Interviewer: The target is a DUF4304 domain-containing protein from Eubacteriales.

Target sequence: MTFFEKEMRKLFQHGLSFQETIFAGRACYGKLDEDIRVRMEFATEGVADHYSALKVTLLNRKEGPIDSLLLRFSEVLGRKQTTNPNFREGMFPHIWKDGNDFAWYVCQPTAADYKTLADAVGSYTSMFQGEDLSQGMGDMTL

Starting nanobody, numbered sequentially along the chain: EVQLVESGGGLVQAGGSLRLSCVASGIRIRGPMLAWYRQPPGNERDWVATIRGDKTKYADSVKGRFTVSRDNAKNTLYLQMNSLEPEDTATYYCWDLKRQIWGQGTLVTVSS

The predicted pose of the binder on its target:
């Protein structure tokens, strides 16, 4: 089991749920309903092997990508106080390459952090459950 | 510039009610996906509710007691909180999920 698969499974342990799940590389695909799939992946923001966000993409079987959300750890989890004297106040958890594998840097996310991420993903994706593409994001415009 | 400003917090006795407001500027309140979060004293942020269009989802701990609504004319998101418990004591924040913009927060204290 890869580092990314283990971390994604922690989200499922803390309240995230889909009908079917498939792990592929750094990504997990979940089934939201017959028409909509969810791709979840740890994402870089311009620095190779530095994963600072969780990207969530809604995929329609017919239309492909229909929406996405970039959950930056610095915003969703907030800045963390660290016991490491080399880091200043306001640093955030992120994933960095460590030899031939990966590790959390700054600090390990807590159980509450995994729940926060799981809730953010679940609350976002659930808004699209049962949605017909012909109706779209149907928000009223002024 | 996009801003979210919360208000309506205060001291209330257990079993009481409060309505929080989140006034948006720089965006229309109905456009974005918005959430309410809360941070109890000395604890991490907890998700409360999220709204997108006409759909709303609530955390299990508040389901049935809290209701999210909008007033598009006032560009305001509301959180109606009923049957308040001491465990609901927290600073409540409004959050734009996609823009990742937080309000400053409003404190709710529920006394036993």
């Amino acid at each position: 089991m890869t580092f990314f698969e283990k971390e994604m499974r922690k989200l499922f342990q803390h309240g995230l749920s889909f009908q079917e799940t498939i792990f592929a590389g750094r990504a997990c695909y979940g089934k939201l309903d017959e028409d909509i799939r969810v791709r979840m992946e740890f994402a870089t923001e311009g620095v190779a092997d530095h994963y600072s966000a969780l990207k969530v993409t809604l995929l329609n079987r017919k239309e492909g990508p229909i929406d996405s959300l970039l959950l930056r750890f610095s915003e969703v989890l907030g800045r963390k106080q660290t016991t490491n004297p080399n880091f200043r106040e306001g640093m955030f958890p992120h994933i960095w390459k460590d030899g031939n594998d990966f590790a959390w840097y700054v600090c390990q996310p807590t159980a509450a952090d995994y729940k926060t991420l799981a809730d953010a993903v679940g609350s976002y994706t659930s808004m699209f459950q049962g949605e017909d593409l012909s109706q779209g994001m149907g928000d009223m415009t002024l | 510039e996009v801003q979210l400003v919360e208000s309506g917090g205060g001291l209330v006795q257990a079993g009481g009610s409060l309505r929080l407001s989140c006034v948006a500027s720089g965006i229309r309140i109905r456009g974005p996906m918005l959430a309410w979060y809360r941070q109890p004293p000395g604890n991490e942020r907890d998700w409360v509710a999220t709204i997108r269009g006409d759909k709303t989802k609530y955390a299990d701990s508040v389901k049935g007691r809290f209701t999210v609504s909008r007033d598009n004319a006032k560009n305001t998101l509301y959180l109606q909180m009923n049957s308040l418990e001491p465990e609901d004591t927290a600073t409540y924040y409004c959050w734009d999920l996609k823009r990742q913009i937080w309000g400053q927060g409003t404190l709710v204290t529920v006394s036993s």

Designer: Every structure and outcome here is a computed prediction, with no laboratory measurement behind it.

Interviewer: The first step mutates the binder's methionine 33 to leucine, in CDR1. What happens?

Designer: Predicted affinity is essentially unchanged. Met33 rests against a hydrophobic patch formed by the target's Tyr124, Met127 and Phe128. Leucine keeps the first two and loses Phe128, while small gains and losses appear elsewhere. The starting design remains the current lead.

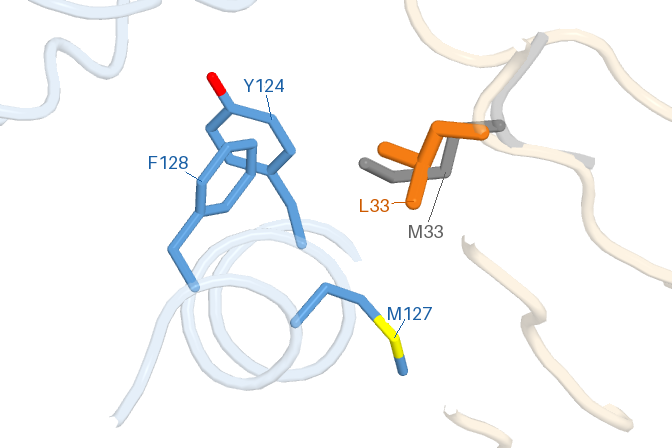
Methionine 33 to leucine beside target Tyr124, Met127 and Phe128, with the old side chain gray, the new one orange and the target's residues blue. In every panel, a dashed line is a polar contact in that particular model; the text follows the consensus of the predictions, so the two can differ.

Interviewer: What about isoleucine 51 to proline, in CDR2?

Designer: It underperforms badly in silico and is dropped. Ile51 only grazes the target's Met127, yet the variant has no reliable docking position. Proline restricts the backbone and lacks an amide hydrogen, so it may distort the strand supporting the binder's Thr50 and Arg52.

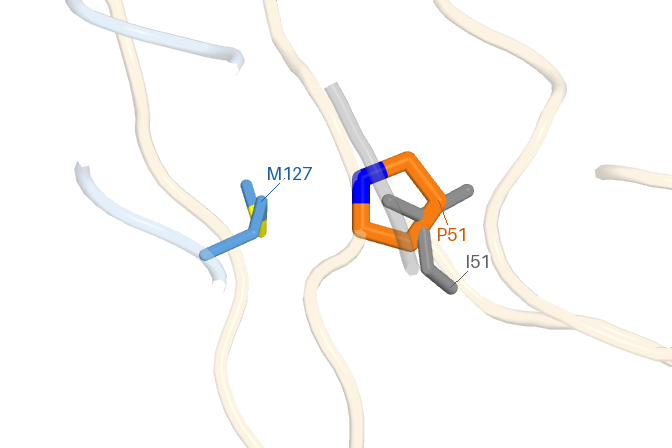
Isoleucine 51 to proline near target Met127, with the variant overlaid on the earlier pose.

Interviewer: And glutamine 100 to serine, in CDR3?

Designer: That is predicted to strengthen binding. Gln100 hydrogen-bonds to the backbone of the target's Leu70 and leans on Arg72 and Glu75, whereas serine hydrogen-bonds to those two charged residues. The pose shifts, bringing the binder's Leu97 against target Leu69 and giving its Arg45 a hydrogen bond to the Glu75 backbone, though contacts with target Met137 and Ser126 disappear. The shorter side chain may let the loop settle more comfortably. This becomes the current lead.

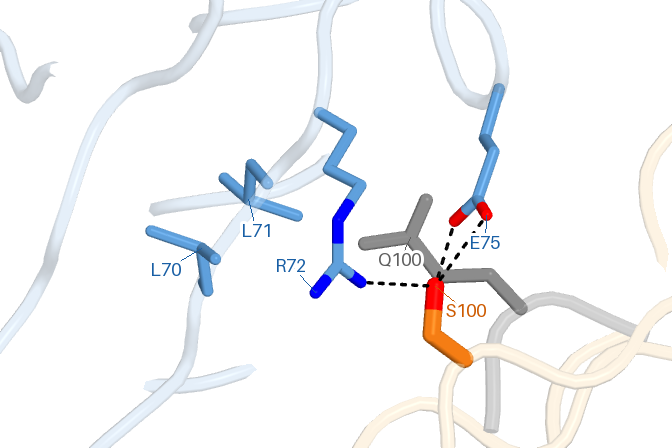
Glutamine 100 to serine with target Leu70, Leu71, Arg72 and Glu75.

Interviewer: On that background, how does methionine 33 to isoleucine fare?

Designer: It is a far better predicted binder and takes over as the current lead. Isoleucine keeps the target's Tyr124 and Phe128 but gives up Met127. Nearby, the binder's Thr50 gains a hydrogen bond to target Ser123 and its Lys57 meets Ser126, although its Asp46 approaches the like-charged Asp119. Isoleucine is stiffer than methionine and, unlike leucine, branches next to the backbone, which may fit this patch better. The contacts alone don't explain so large a gain.

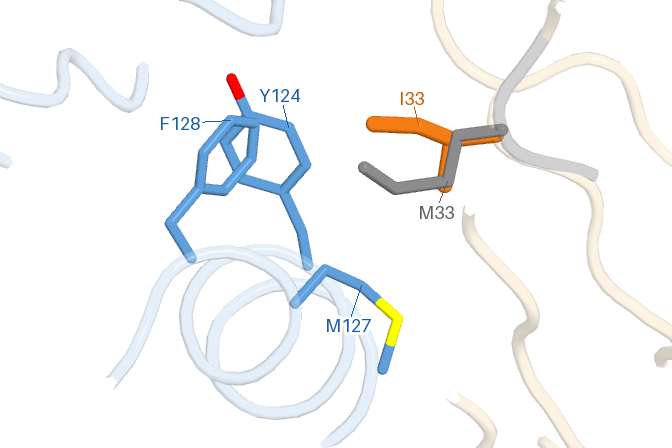
Methionine 33 to isoleucine with target Tyr124, Met127 and Phe128.

Interviewer: Does arginine 30 to glutamate, in CDR1, change anything?

Designer: Predicted affinity stays about level, so the current lead stands. Arg30 has no lasting contact with the target in this design, and neither does glutamate, which probably explains why reversing the charge matters so little.

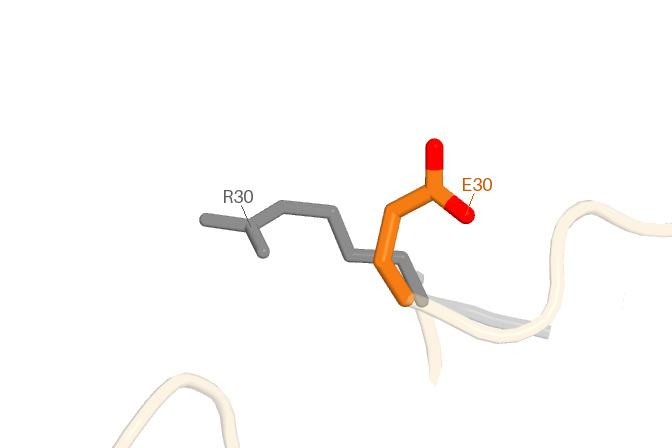
Arginine 30 to glutamate, with no target residue close enough to be drawn.

Interviewer: Next is leucine 97 to tyrosine, in CDR3.

Designer: It performs about the same in silico and isn't kept. Both side chains lie against the target's Leu69 and Tyr124, and tyrosine adds a hydrogen bond to Ser123. Meanwhile, the binder's Arg45 loses its hydrogen bonds to target Glu75 and Thr116, and the like-charge pairing with Asp119 disappears. These effects may cancel.

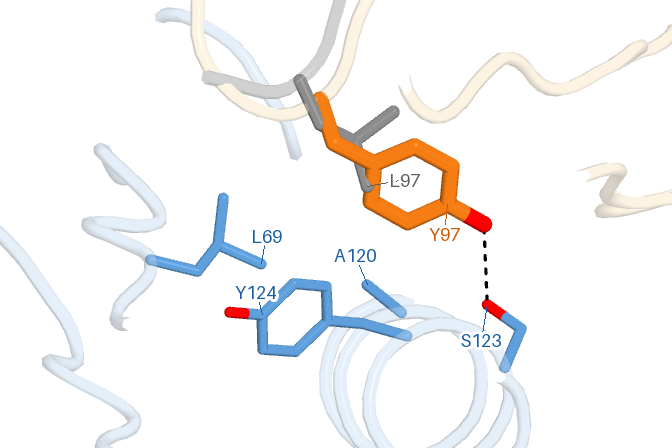
Leucine 97 to tyrosine with target Leu69, Ala120, Ser123 and Tyr124.

Interviewer: What if arginine 52 to phenylalanine, tryptophan 95 to tyrosine and lysine 98 to isoleucine come together?

Designer: They are expected to reduce affinity sharply and are discarded. In the current lead, CDR2's Arg52 lies across the target's Met127 and Phe128, hydrogen-bonds to the Met127 backbone and forms a salt bridge with Glu131. In CDR3, Trp95 covers target Val76, while Lys98 pairs with Asp67 and hydrogen-bonds to the Ser68 backbone. The variant cannot be placed with confidence. Removing both positive charges is a plausible cause, but no mutation can be singled out.

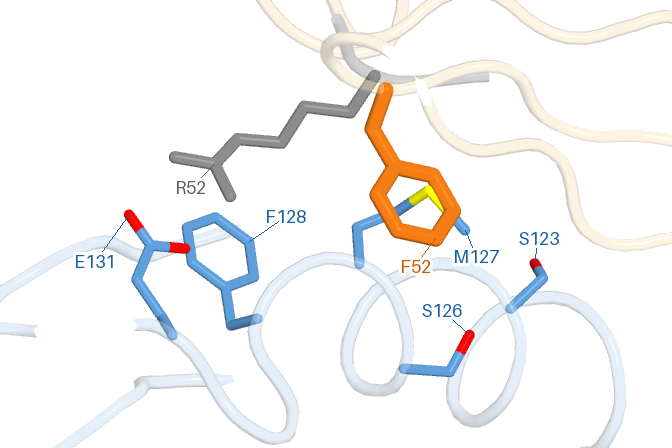
Arginine 52 to phenylalanine, overlaid on the earlier pose, with target Ser123, Ser126, Met127, Phe128 and Glu131.

Interviewer: How about arginine 52 to isoleucine, leucine 97 to isoleucine and serine 100 to asparagine?

Designer: This is a much poorer predicted binder, and the current lead holds. No dependable pose emerges. Isoleucine cannot reproduce Arg52's salt bridge to the target's Glu131, and the other mutations could disturb packing on Leu69 and Tyr124 or the hydrogen bonds to Arg72 and Glu75. Their shares of the loss are unknown.

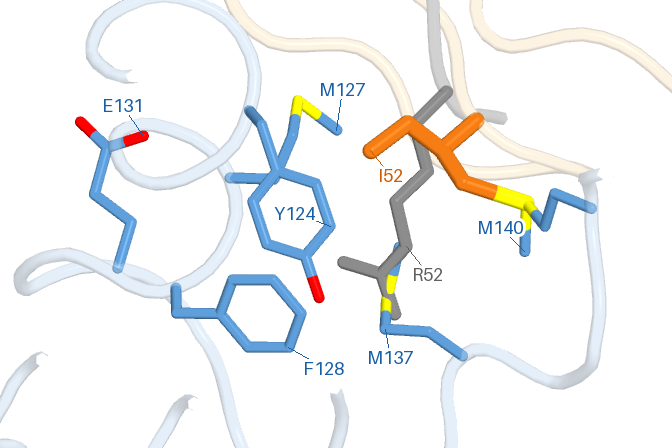
Arginine 52 to isoleucine with target Tyr124, Met127, Phe128, Glu131, Met137 and Met140.

Interviewer: Then comes proline 32 to alanine, with glycine 53 to arginine and leucine 97 to tyrosine.

Designer: The combination outperforms the current lead in silico and replaces it. Position 32, in CDR1, has no steady target contact before or after. In CDR2, Gly53 has none either, but arginine forms salt bridges with the target's Glu131 and Asp139. Tyr97 again keeps Leu69 and Tyr124 and hydrogen-bonds to Ser123. The binder's Trp102 gains a hydrogen bond to the target's Glu75 backbone, while its Arg45 and Thr50 lose theirs to Thr116 and Ser123. Since tyrosine alone is neutral, the new salt bridges are an appealing explanation, but Ala32 or the combination could also be responsible.

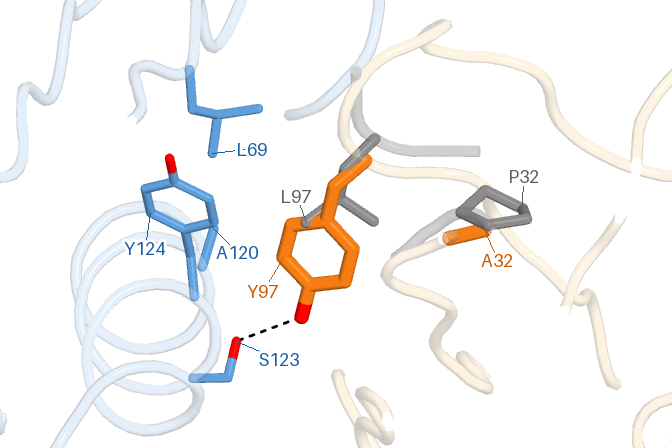
Leucine 97 to tyrosine and proline 32 to alanine, with target Leu69, Ala120, Ser123 and Tyr124.

Interviewer: What does lysine 57 to methionine do, in CDR2?

Designer: It leaves predicted binding much as it is, and lysine stays. Lys57 merely brushes the target's helix at Gly122, Ser123, Ser126 and Met127. Methionine settles against Ser123, but a small polar residue presumably offers it little hydrophobic surface to bury.

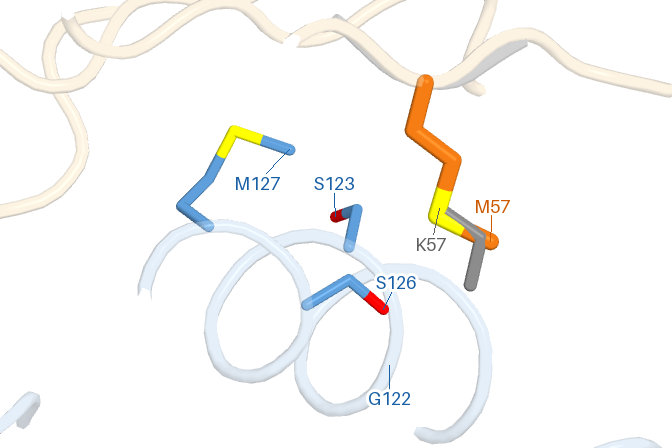
Lysine 57 to methionine with target Gly122, Ser123, Ser126 and Met127.

Interviewer: And arginine 52 to serine on its own?

Designer: Predicted affinity is far lower, so arginine is retained. Serine still touches the target's Met127 but loses the backbone hydrogen bond, the Phe128 contact and the Glu131 salt bridge. The binder's Arg53 also loses its bridge to Glu131. This mutation isolates Arg52, and suggests the site needs both its long stem for packing and its charged tip. That fits the earlier combinations replacing it.

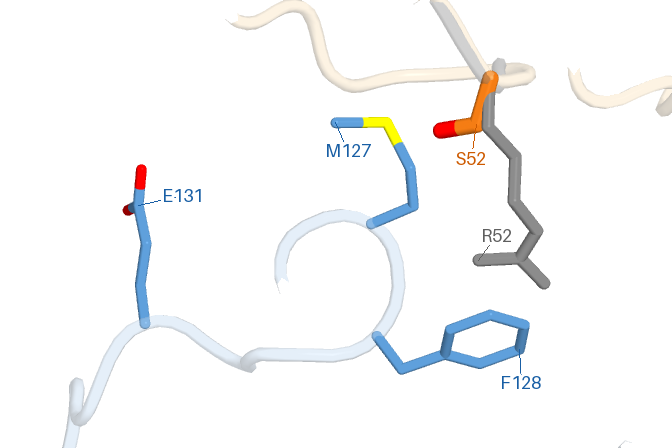
Arginine 52 to serine with target Met127, Phe128 and Glu131.

Interviewer: What follows from threonine 50 to tryptophan, in CDR2?

Designer: It is predicted to weaken binding greatly and is set aside. Thr50 sits against the target's Ser123 and Met127, and with tryptophan the model finds no convincing arrangement. There is probably too little room beside that helix for a double ring.

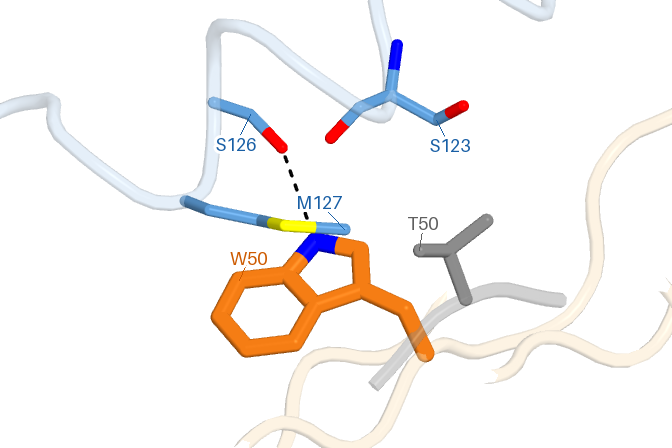
Threonine 50 to tryptophan with target Ser123, Ser126 and Met127.

Interviewer: Suppose the step combines threonine 50 to methionine, threonine 56 to tryptophan and lysine 57 to histidine.

Designer: It underperforms by a wide margin in silico, leaving the current lead in place. The binder's Thr56 and Lys57 only skim the target, while Thr50 sits against its Ser123 and Met127. The variant's placement is too uncertain to describe new contacts. Crowding at position 50 would agree with the previous step, though the other mutations may contribute.

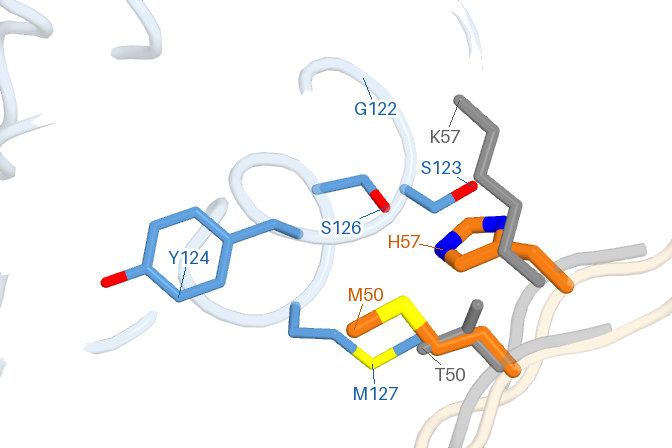
Lysine 57 to histidine and threonine 50 to methionine, with target Gly122, Ser123, Tyr124, Ser126 and Met127.

Interviewer: What of arginine 52 to leucine, lysine 57 to leucine and tyrosine 97 to arginine?

Designer: Expected affinity falls steeply, and none is carried forward. Again there is no trustworthy pose. Leucine cannot supply Arg52's polar contacts, and arginine at 97 would put a charge where tyrosine meets the target's hydrophobic Leu69 and Tyr124. Either could matter, and the effect of Leu57 can't be separated out.

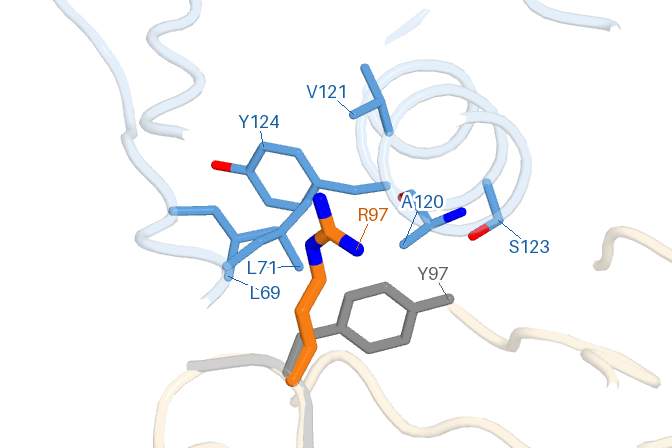
Tyrosine 97 to arginine, overlaid on the earlier pose, with target Leu69, Leu71, Ala120, Val121, Ser123 and Tyr124.

Interviewer: And lysine 57 to asparagine?

Designer: It is a comparable predicted binder, so the current lead stays. Asparagine trades lysine's glancing contacts for a hydrogen bond to the target's Ser126. As with methionine, a new contact brings no clear benefit, suggesting this position contributes little.

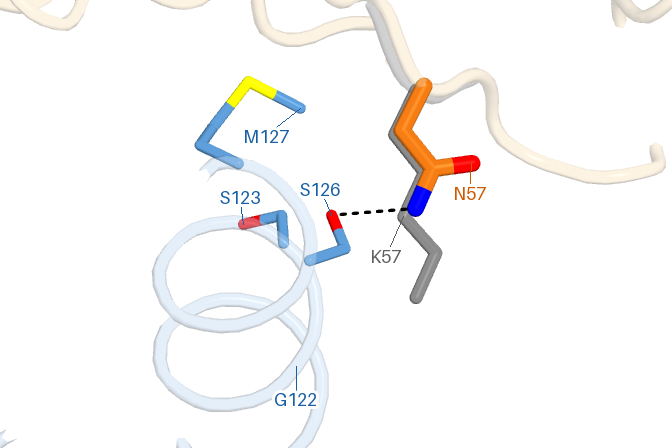
Lysine 57 to asparagine with target Gly122, Ser123, Ser126 and Met127.

Interviewer: Which design comes out best overall?

Designer: The one carrying proline 32 to alanine, methionine 33 to isoleucine, glycine 53 to arginine, leucine 97 to tyrosine and glutamine 100 to serine. It is a far better predicted binder than the start, with a confidently modelled interface.

Its sequence is: EVQLVESGGGLVQAGGSLRLSCVASGIRIRGAILAWYRQPPGNERDWVATIRRDKTKYADSVKGRFTVSRDNAKNTLYLQMNSLEPEDTATYYCWDYKRSIWGQGTLVTVSS

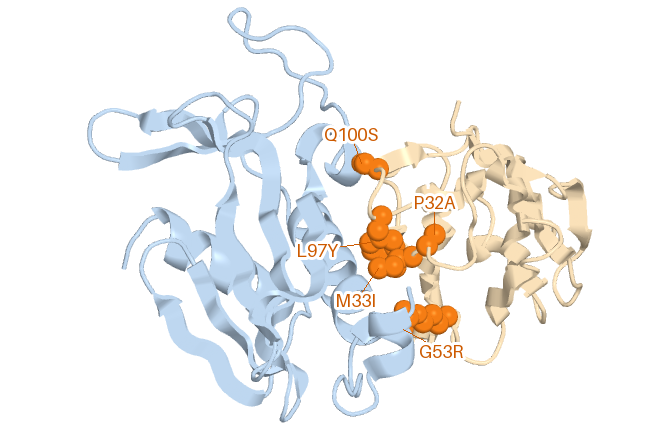
The whole final complex, with the target pale blue, the binder pale orange and the side chains that differ from the start as orange spheres.

Interviewer: So what does this target want from a binder?

Designer: The predictions favor isoleucine at binder position 33, against the target's Tyr124 and Phe128, and arginine at 52, spanning Met127, Phe128 and Glu131. A second arginine at 53 complements the target's acidic Glu131 and Asp139, though its benefit is never isolated. Position 50 suits a compact residue such as threonine.

In CDR3, they favor a small polar serine at 100, near target Glu75, and accept leucine or tyrosine at 97, against Leu69 and Tyr124. The binder's Trp95 on Val76 and Lys98 paired with Asp67 persist throughout the leads, but neither is tested alone. Binder positions 30 and 57 tolerate the single mutations tried. The predictions argue against replacing Arg52, adding bulk at 50 or putting proline at 51.